Scientist: The target is intraflagellar transport protein 22 homolog, from Panagrolaimidae.

Target sequence: MSFESKNKVKILVVGPAKCGKTCISSYVADTTEFANKEYRPTKGVRILELESADFRIPDRQSERIIELWDCSGDKKYESSWPALRLGAMGAVLVADPEKTSGEELLLWFNEFVVKIGLKLDHVMVLLHHTSERTNDSAIADFRLPQQMSGIYTVPSNIDHEGESLKTEFNRFLMQLFADAN

Starting binder: MSYLEERMKALEKYFEKQGYKSISKESNGDYDEITLKNEKGEIVLLYLDYYSDGSKILDIIFF

Structure prediction before any mutation:
Amino acid sequence: MSFESKNKVKILVVGPAKCGKTCISSYVADTTEFANKEYRPTKGVRILELESADFRIPDRQSERIIELWDCSGDKKYESSWPALRLGAMGAVLVADPEKTSGEELLLWFNEFVVKIGLKLDHVMVLLHHTSERTNDSAIADFRLPQQMSGIYTVPSNIDHEGESLKTEFNRFLMQLFADAN
Amino acid sequence: MSYLEERMKALEKYFEKQGYKSISKESNGDYDEITLKNEKGEIVLLYLDYYSDGSKILDIIFF
Repeated sequence: MSFESKNKVKILVVGPAKCGKTCISSYVADTTEFANKEYRPTKGVRILELESADFRIPDRQSERIIELWDCSGDKKYESSWPALRLGAMGAVLVADPEKTSGEELLLWFNEFVVKIGLKLDHVMVLLHHTSERTNDSAIADFRLPQQMSGIYTVPSNIDHEGESLKTEFNRFLMQLFADAN
Repeated sequence: MSYLEERMKALEKYFEKQGYKSISKESNGDYDEITLKNEKGEIVLLYLDYYSDGSKILDIIFF
């Protein structure tokens, strides 16, 4: 059995357009050069590489490579979605609670969790504010559809609570690695 | 070779199995680029950017 096939974890970052998925992916990857490159958020998929050592993962037997697949929220790229699903081991569903209802996430849940057959503890919902100010009312009122009941859901704002986002993402990675055998 | 370079090669093979054919490849110190096209005329661009801090970004662009 190939040991290297188990050292790479593909995680999808999906959700409606303009919910800050690229900012979240870049922040988690701790890359500093995105501002110097052409902006491409509507054209497909952006893949970032991370190493598990950056996330305090207790894996003394092998180094894990994490691929974040930051996927366009523009539905005109639906023809790309089979390539996104292939080999995905986890998913982060991103929503701005001021702009996106829980029902709007159901499309993304069906296409990138149900169709792949991901376990619900390999999925998280990230309520990300793209504005400068957190809206506690929008967070408190946000409701997931019943089909998504029990999925771990966290609020986040990179501009004010970036270390909390990294902590929650690290917890998510630990869950994935525990199950990735 | 970085793991994203390996991923780019795997993606090229994936799209070839889906009926795409590489119609151009371009490479320099700043990026690697592969353009693929299928019989329906649909185009996929694989684009690997190299950054000065050693980081890399791989884009899949669908037309």

All structures and outcomes here come from computational prediction, not measurement.

Is it true that mutating the binder's phenylalanine 15 to tryptophan weakens binding?

Colleague: No, predicted binding is stronger. Phe15, in the first helix, has no steady target contact, whereas the larger tryptophan reaches the target's Ala83, plausibly burying more nonpolar surface. The binder's Phe62 also gains contact with target Gly44. This candidate becomes the template.

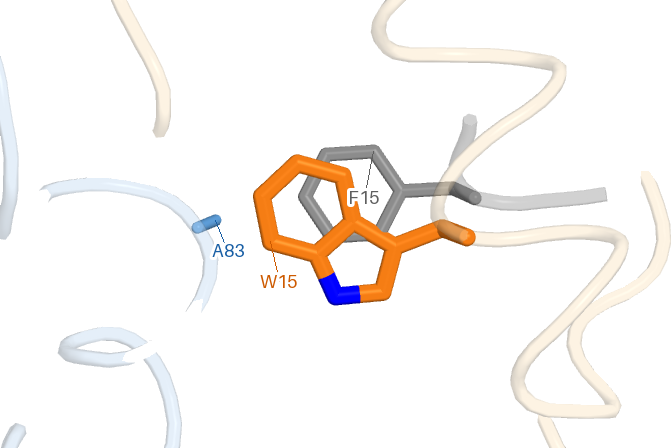
Phenylalanine 15 to tryptophan beside target Ala83, with the old side chain gray, the new one orange and target residues blue. Only one of the repeated predictions is pictured each time, with dashes for its possible hydrogen bonds; the text counts only contacts that most of the models share.

Scientist: Where does isoleucine 61 to threonine land relative to the template?

Colleague: On par in the predictions, so the template stays. Either side chain on this fourth-strand site only grazes the target's Lys43, so a polar replacement probably has little to disturb.

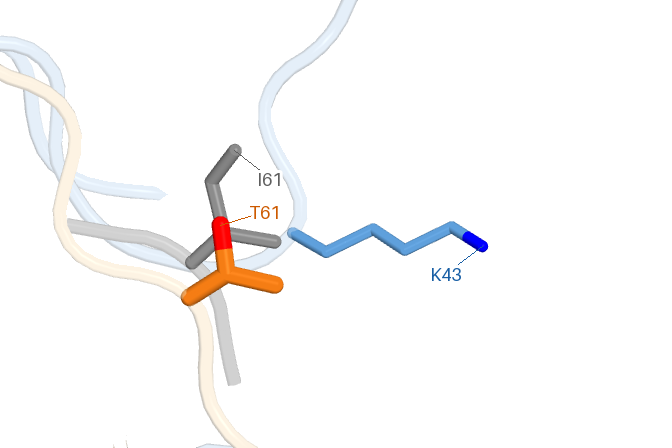
Isoleucine 61 to threonine, with target Lys43.

Scientist: Is aspartate 49 to tryptophan, with isoleucine 57 to phenylalanine, an upgrade?

Colleague: More of a predicted sidegrade, and it isn't kept. In the third strand, Trp49 replaces a salt bridge to target Arg40 with packing against it. In the fourth, Phe57 still meets target Arg46 and Leu48 but trades Phe34 for Lys37. Gains and losses may cancel.

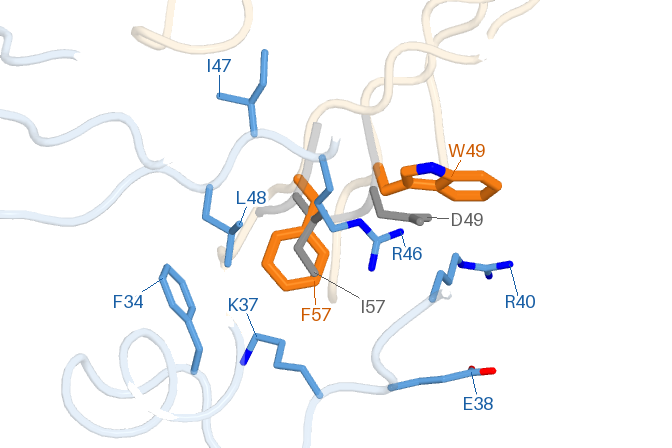
Aspartate 49 to tryptophan and isoleucine 57 to phenylalanine, with target Phe34, Lys37, Arg40, Arg46 and Leu48.

Scientist: Does tyrosine 3 to glutamine, with arginine 7 to asparagine, bind more poorly?

Colleague: Yes, it is predicted to, so we keep the template. In the first helix, Gln3 still lies against the target's Lys8 and Ile65. Arg7, however, pairs with target Glu67 and rests on Trp69, while the short, neutral asparagine offers only a hydrogen bond to Glu67. That loss is a plausible cause, though the mutations aren't separated.

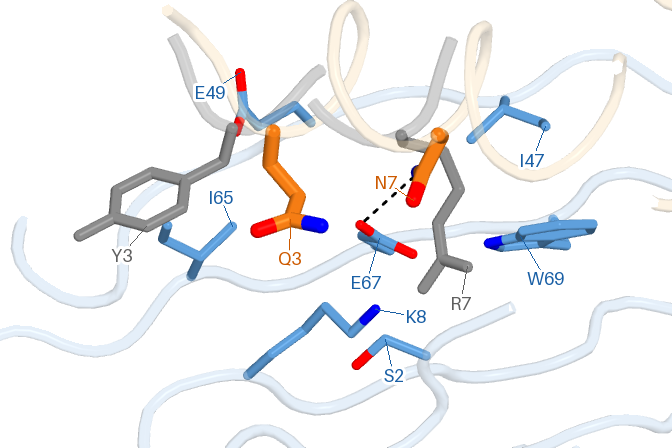
Tyrosine 3 to glutamine and arginine 7 to asparagine, with target Lys8, Ile65, Glu67 and Trp69.

Scientist: Where does tyrosine 3 to lysine land?

Colleague: Level with the template, by prediction, and it is set aside. Like tyrosine, lysine leans on the target's Lys8 and Ile65, and packing against Glu49 gives way to a backbone hydrogen bond. The ring seems dispensable.

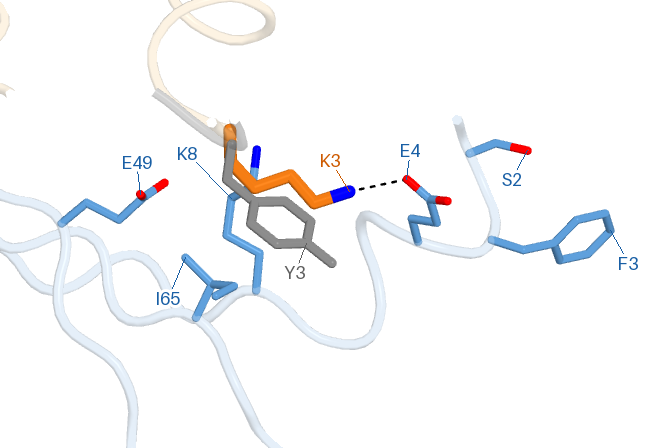
Tyrosine 3 to lysine, with target Lys8, Glu49 and Ile65.

Scientist: Is tyrosine 14 to isoleucine an improvement?

Colleague: No, a predicted downgrade, so it is dropped. From the first helix, Tyr14 covers the target's Ala83 and hydrogen-bonds to its backbone. Isoleucine, shorter and lacking a hydroxyl, only brushes Ala83 and Leu86, which likely explains the decline.

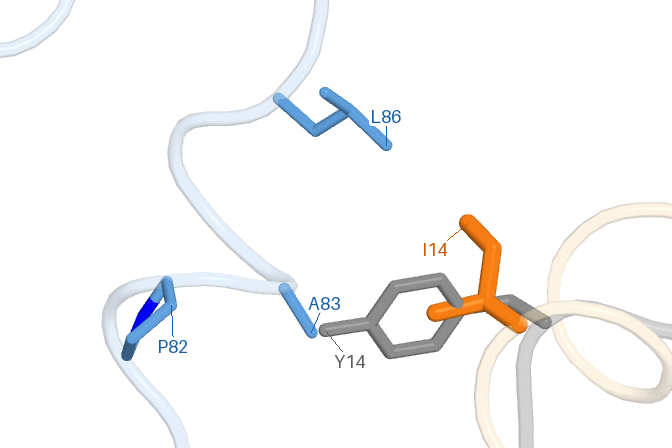
Tyrosine 14 to isoleucine, with target Pro82, Ala83 and Leu86.

Scientist: Would aspartate 53 to asparagine, plus isoleucine 57 to arginine, weaken binding?

Colleague: Yes, according to the predictions, and the template stands. Asn53, in a loop, removes a negative charge near the target's Glu33. Arg57 keeps the isoleucine's packing partners but brings positive charge close to target Arg40 and Arg46. That repulsion may outweigh any relief.

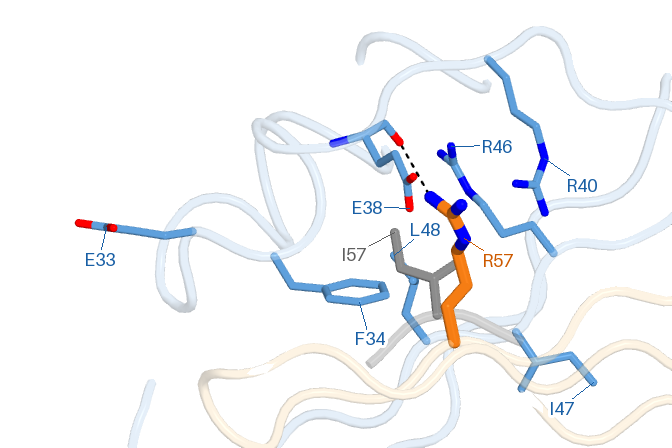
Isoleucine 57 to arginine, with target Phe34, Arg40, Arg46 and Leu48.

Scientist: How does glutamate 6 to aspartate compare?

Colleague: About equal in predicted binding, so nothing changes. Glu6, in the first helix, hardly reaches the target's Lys8, and the shorter aspartate has no steady contact. There seems to be little to lose.

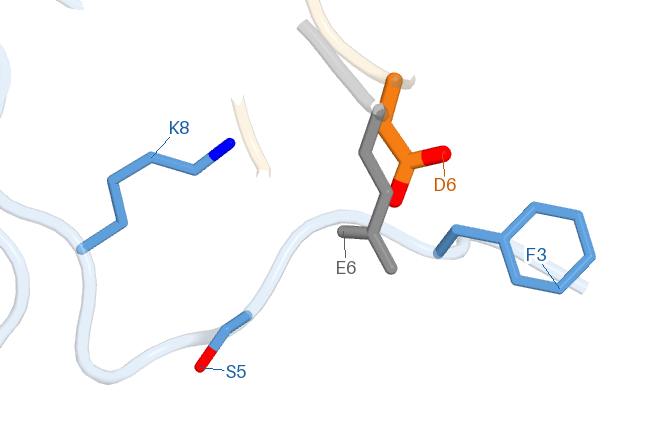
Glutamate 6 to aspartate, with target Phe3, Ser5 and Lys8.

Scientist: Is leucine 4 to tyrosine an upgrade?

Colleague: No, a large predicted downgrade, and it is discarded. Leu4, in the same helix, nestles against the target's Ile47 and Glu49, with a backbone hydrogen bond to the latter. The ring may be too bulky, but this candidate's placement on the target is too uncertain to say.

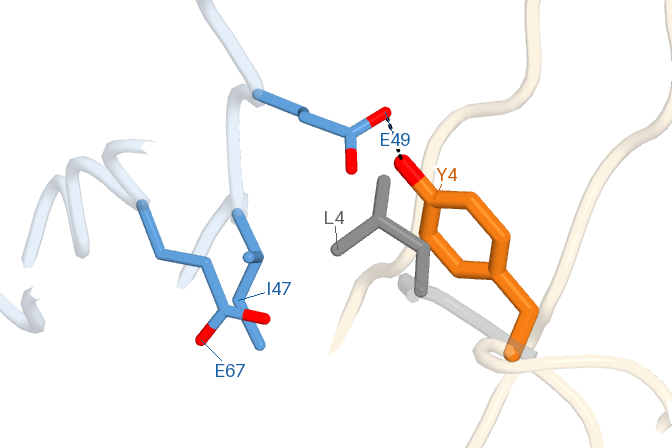
Leucine 4 to tyrosine, with target Ile47, Glu49 and Glu67.

Scientist: Does tyrosine 3 to asparagine, with tyrosine 51 to phenylalanine, bind more weakly?

Colleague: No, it is predicted to bind more strongly and becomes the template. Asn3 keeps the packing against the target's Lys8, Glu49 and Ile65 and adds hydrogen bonds to Lys8 and Glu67, as an amide can both accept and donate. The binder's Glu6 also gains a salt bridge to Lys8, and Arg7 no longer sits near that like charge. Phe51, in the third strand, leaves target Lys37 and just skims Phe34. The polar network is an appealing explanation, but neither mutation is isolated.

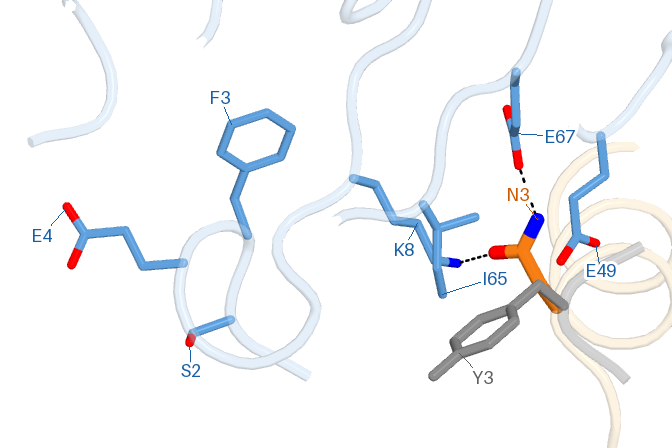
Tyrosine 3 to asparagine, with target Lys8, Glu49, Ile65 and Glu67.

Scientist: Where does arginine 7 to tyrosine, with aspartate 49 to tryptophan, land?

Colleague: Far below the template in the predictions, so it isn't kept. Tyr7 contacts the target's Phe3, Lys8, Glu67 and Trp69 but cannot form the salt bridge, and the binder's Asn3 loses its hydrogen bond to Lys8 and some packing. Position 49 is marginal either way, grazing target Lys37 before and Tyr39 after. I suspect position 7, since Trp49 was tolerated in an earlier pairing.

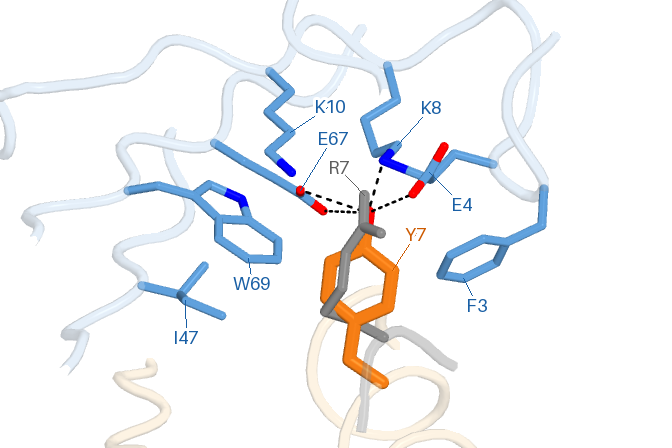
Arginine 7 to tyrosine, with target Phe3, Lys8, Glu67 and Trp69.

Scientist: Is glutamate 6 to arginine, with aspartate 49 to glutamine, a step up?

Colleague: More a step sideways, by prediction, and the template stays. Arg6 gives up the salt bridge to the target's Lys8, and Gln49 loses a faint touch on Lys37. Neither has a steady partner, which suggests that both old contacts are optional.

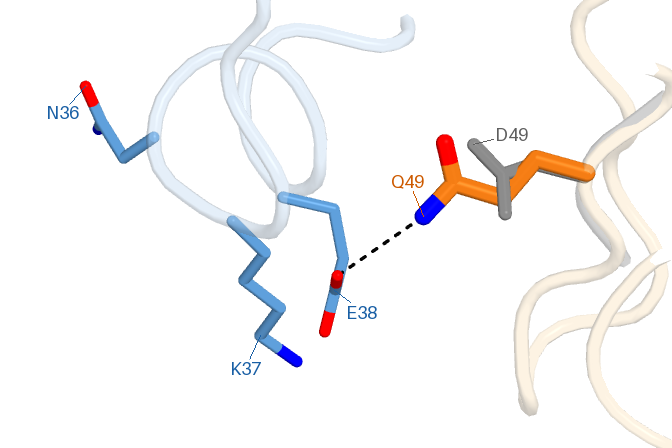
Aspartate 49 to glutamine, with target Asn36, Lys37 and Glu38.

Scientist: Does leucine 58 to arginine, with isoleucine 61 to valine, bind more poorly?

Colleague: Yes, far more poorly in the predictions, so it is dropped. Arg58, in the fourth strand, retains leucine's backbone hydrogen bond and packing with the target's Ile47, and Val61 gains contact with Lys43. Those contacts don't explain the fall. A charge beside nonpolar Ile47 may be costly, and the binder's Leu4 and Tyr14 lose interactions with target Glu49 and Ala83, respectively.

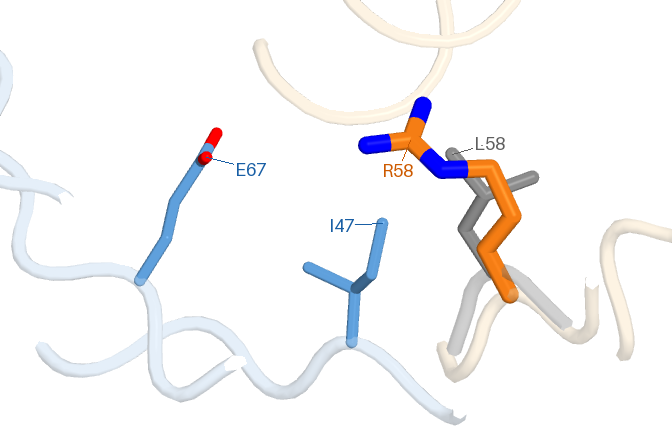
Leucine 58 to arginine, with target Ile47 and Glu67.

Scientist: Where does leucine 58 to proline land?

Colleague: Far below in predicted binding, leaving the template in place. Proline has no backbone NH and suits strand pairing poorly, the likely reason that the hydrogen bond to target Ile47 disappears. The binder shifts, Pro58 meets target Thr31 and Leu48 instead, and neighboring Ile57 loses its packing.

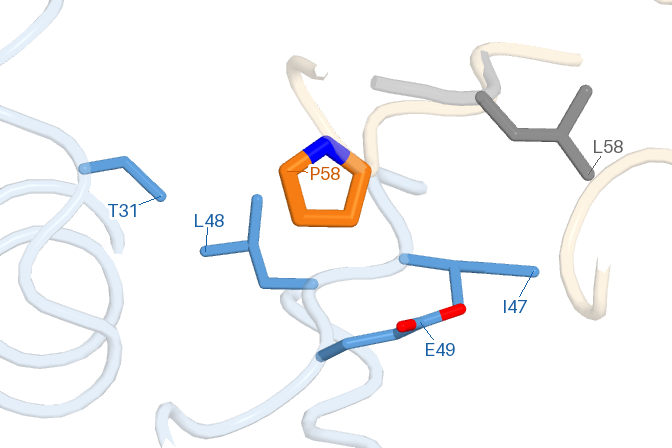
Leucine 58 to proline, with the old binder overlaid on the new pose and target Thr31, Ile47 and Leu48.

Scientist: Is leucine 58 to tyrosine, with phenylalanine 62 to methionine, an upgrade?

Colleague: No, a large predicted downgrade. Tyr58 touches the target's Ile47 but loses the backbone bond. Further along the strand, Phe62 sits against target Gly44, Tyr77 and Ser80, whereas flexible methionine finds no steady contact. The binder shifts, and its Tyr14 and Trp15 lose interactions with target Ala83. Either mutation could be responsible.

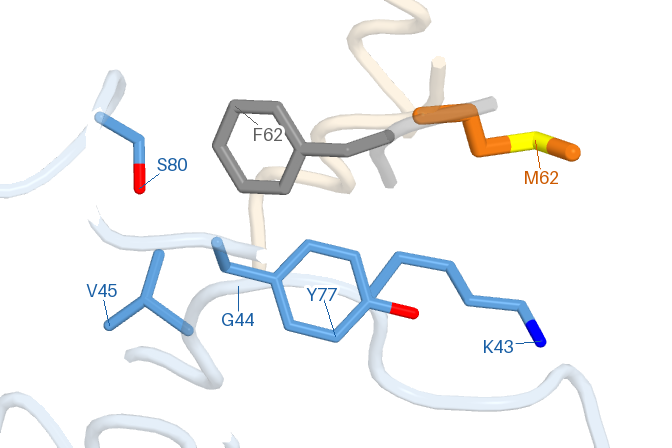
Phenylalanine 62 to methionine, with target Gly44, Tyr77 and Ser80.

Scientist: Which design is best overall?

Colleague: The one carrying Asn3, Trp15 and Phe51, which is predicted to bind better than the start, with a confidently modelled interface.

Its sequence: MSNLEERMKALEKYWEKQGYKSISKESNGDYDEITLKNEKGEIVLLYLDYFSDGSKILDIIFF

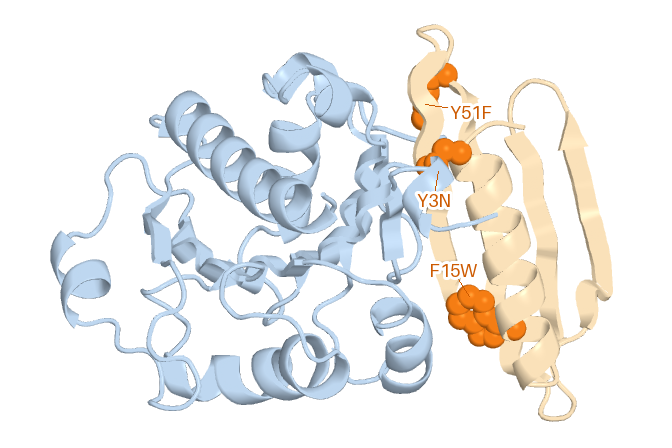
The final complex, with the target pale blue, the binder pale orange and side chains that differ from the start as orange spheres.

Scientist: What does this target want from a binder?

Colleague: The predictions favor a strand that pairs through the backbones of Leu58 and Ile60 with the target's Ile47 and Val45. Around these, they favor an uncharged, nonpolar residue at 57, Asp59 facing target Arg46, and the Phe62 ring against target Tyr77.

On the binder's helix, they favor leucine at 4, arginine at 7 for target Glu67 and Trp69, and large aromatics at 14 and 15 over target Ala83. Asparagine at 3 appears to suit target Lys8 and Glu67, while binder positions 6, 49 and 61 seem more forgiving.

They disfavor tyrosine at 4, isoleucine at 14 and proline at 58. Judging from paired mutations, they also argue against losing Arg7 or Phe62, placing positive charge at 57, or putting a charged or bulky side chain at 58.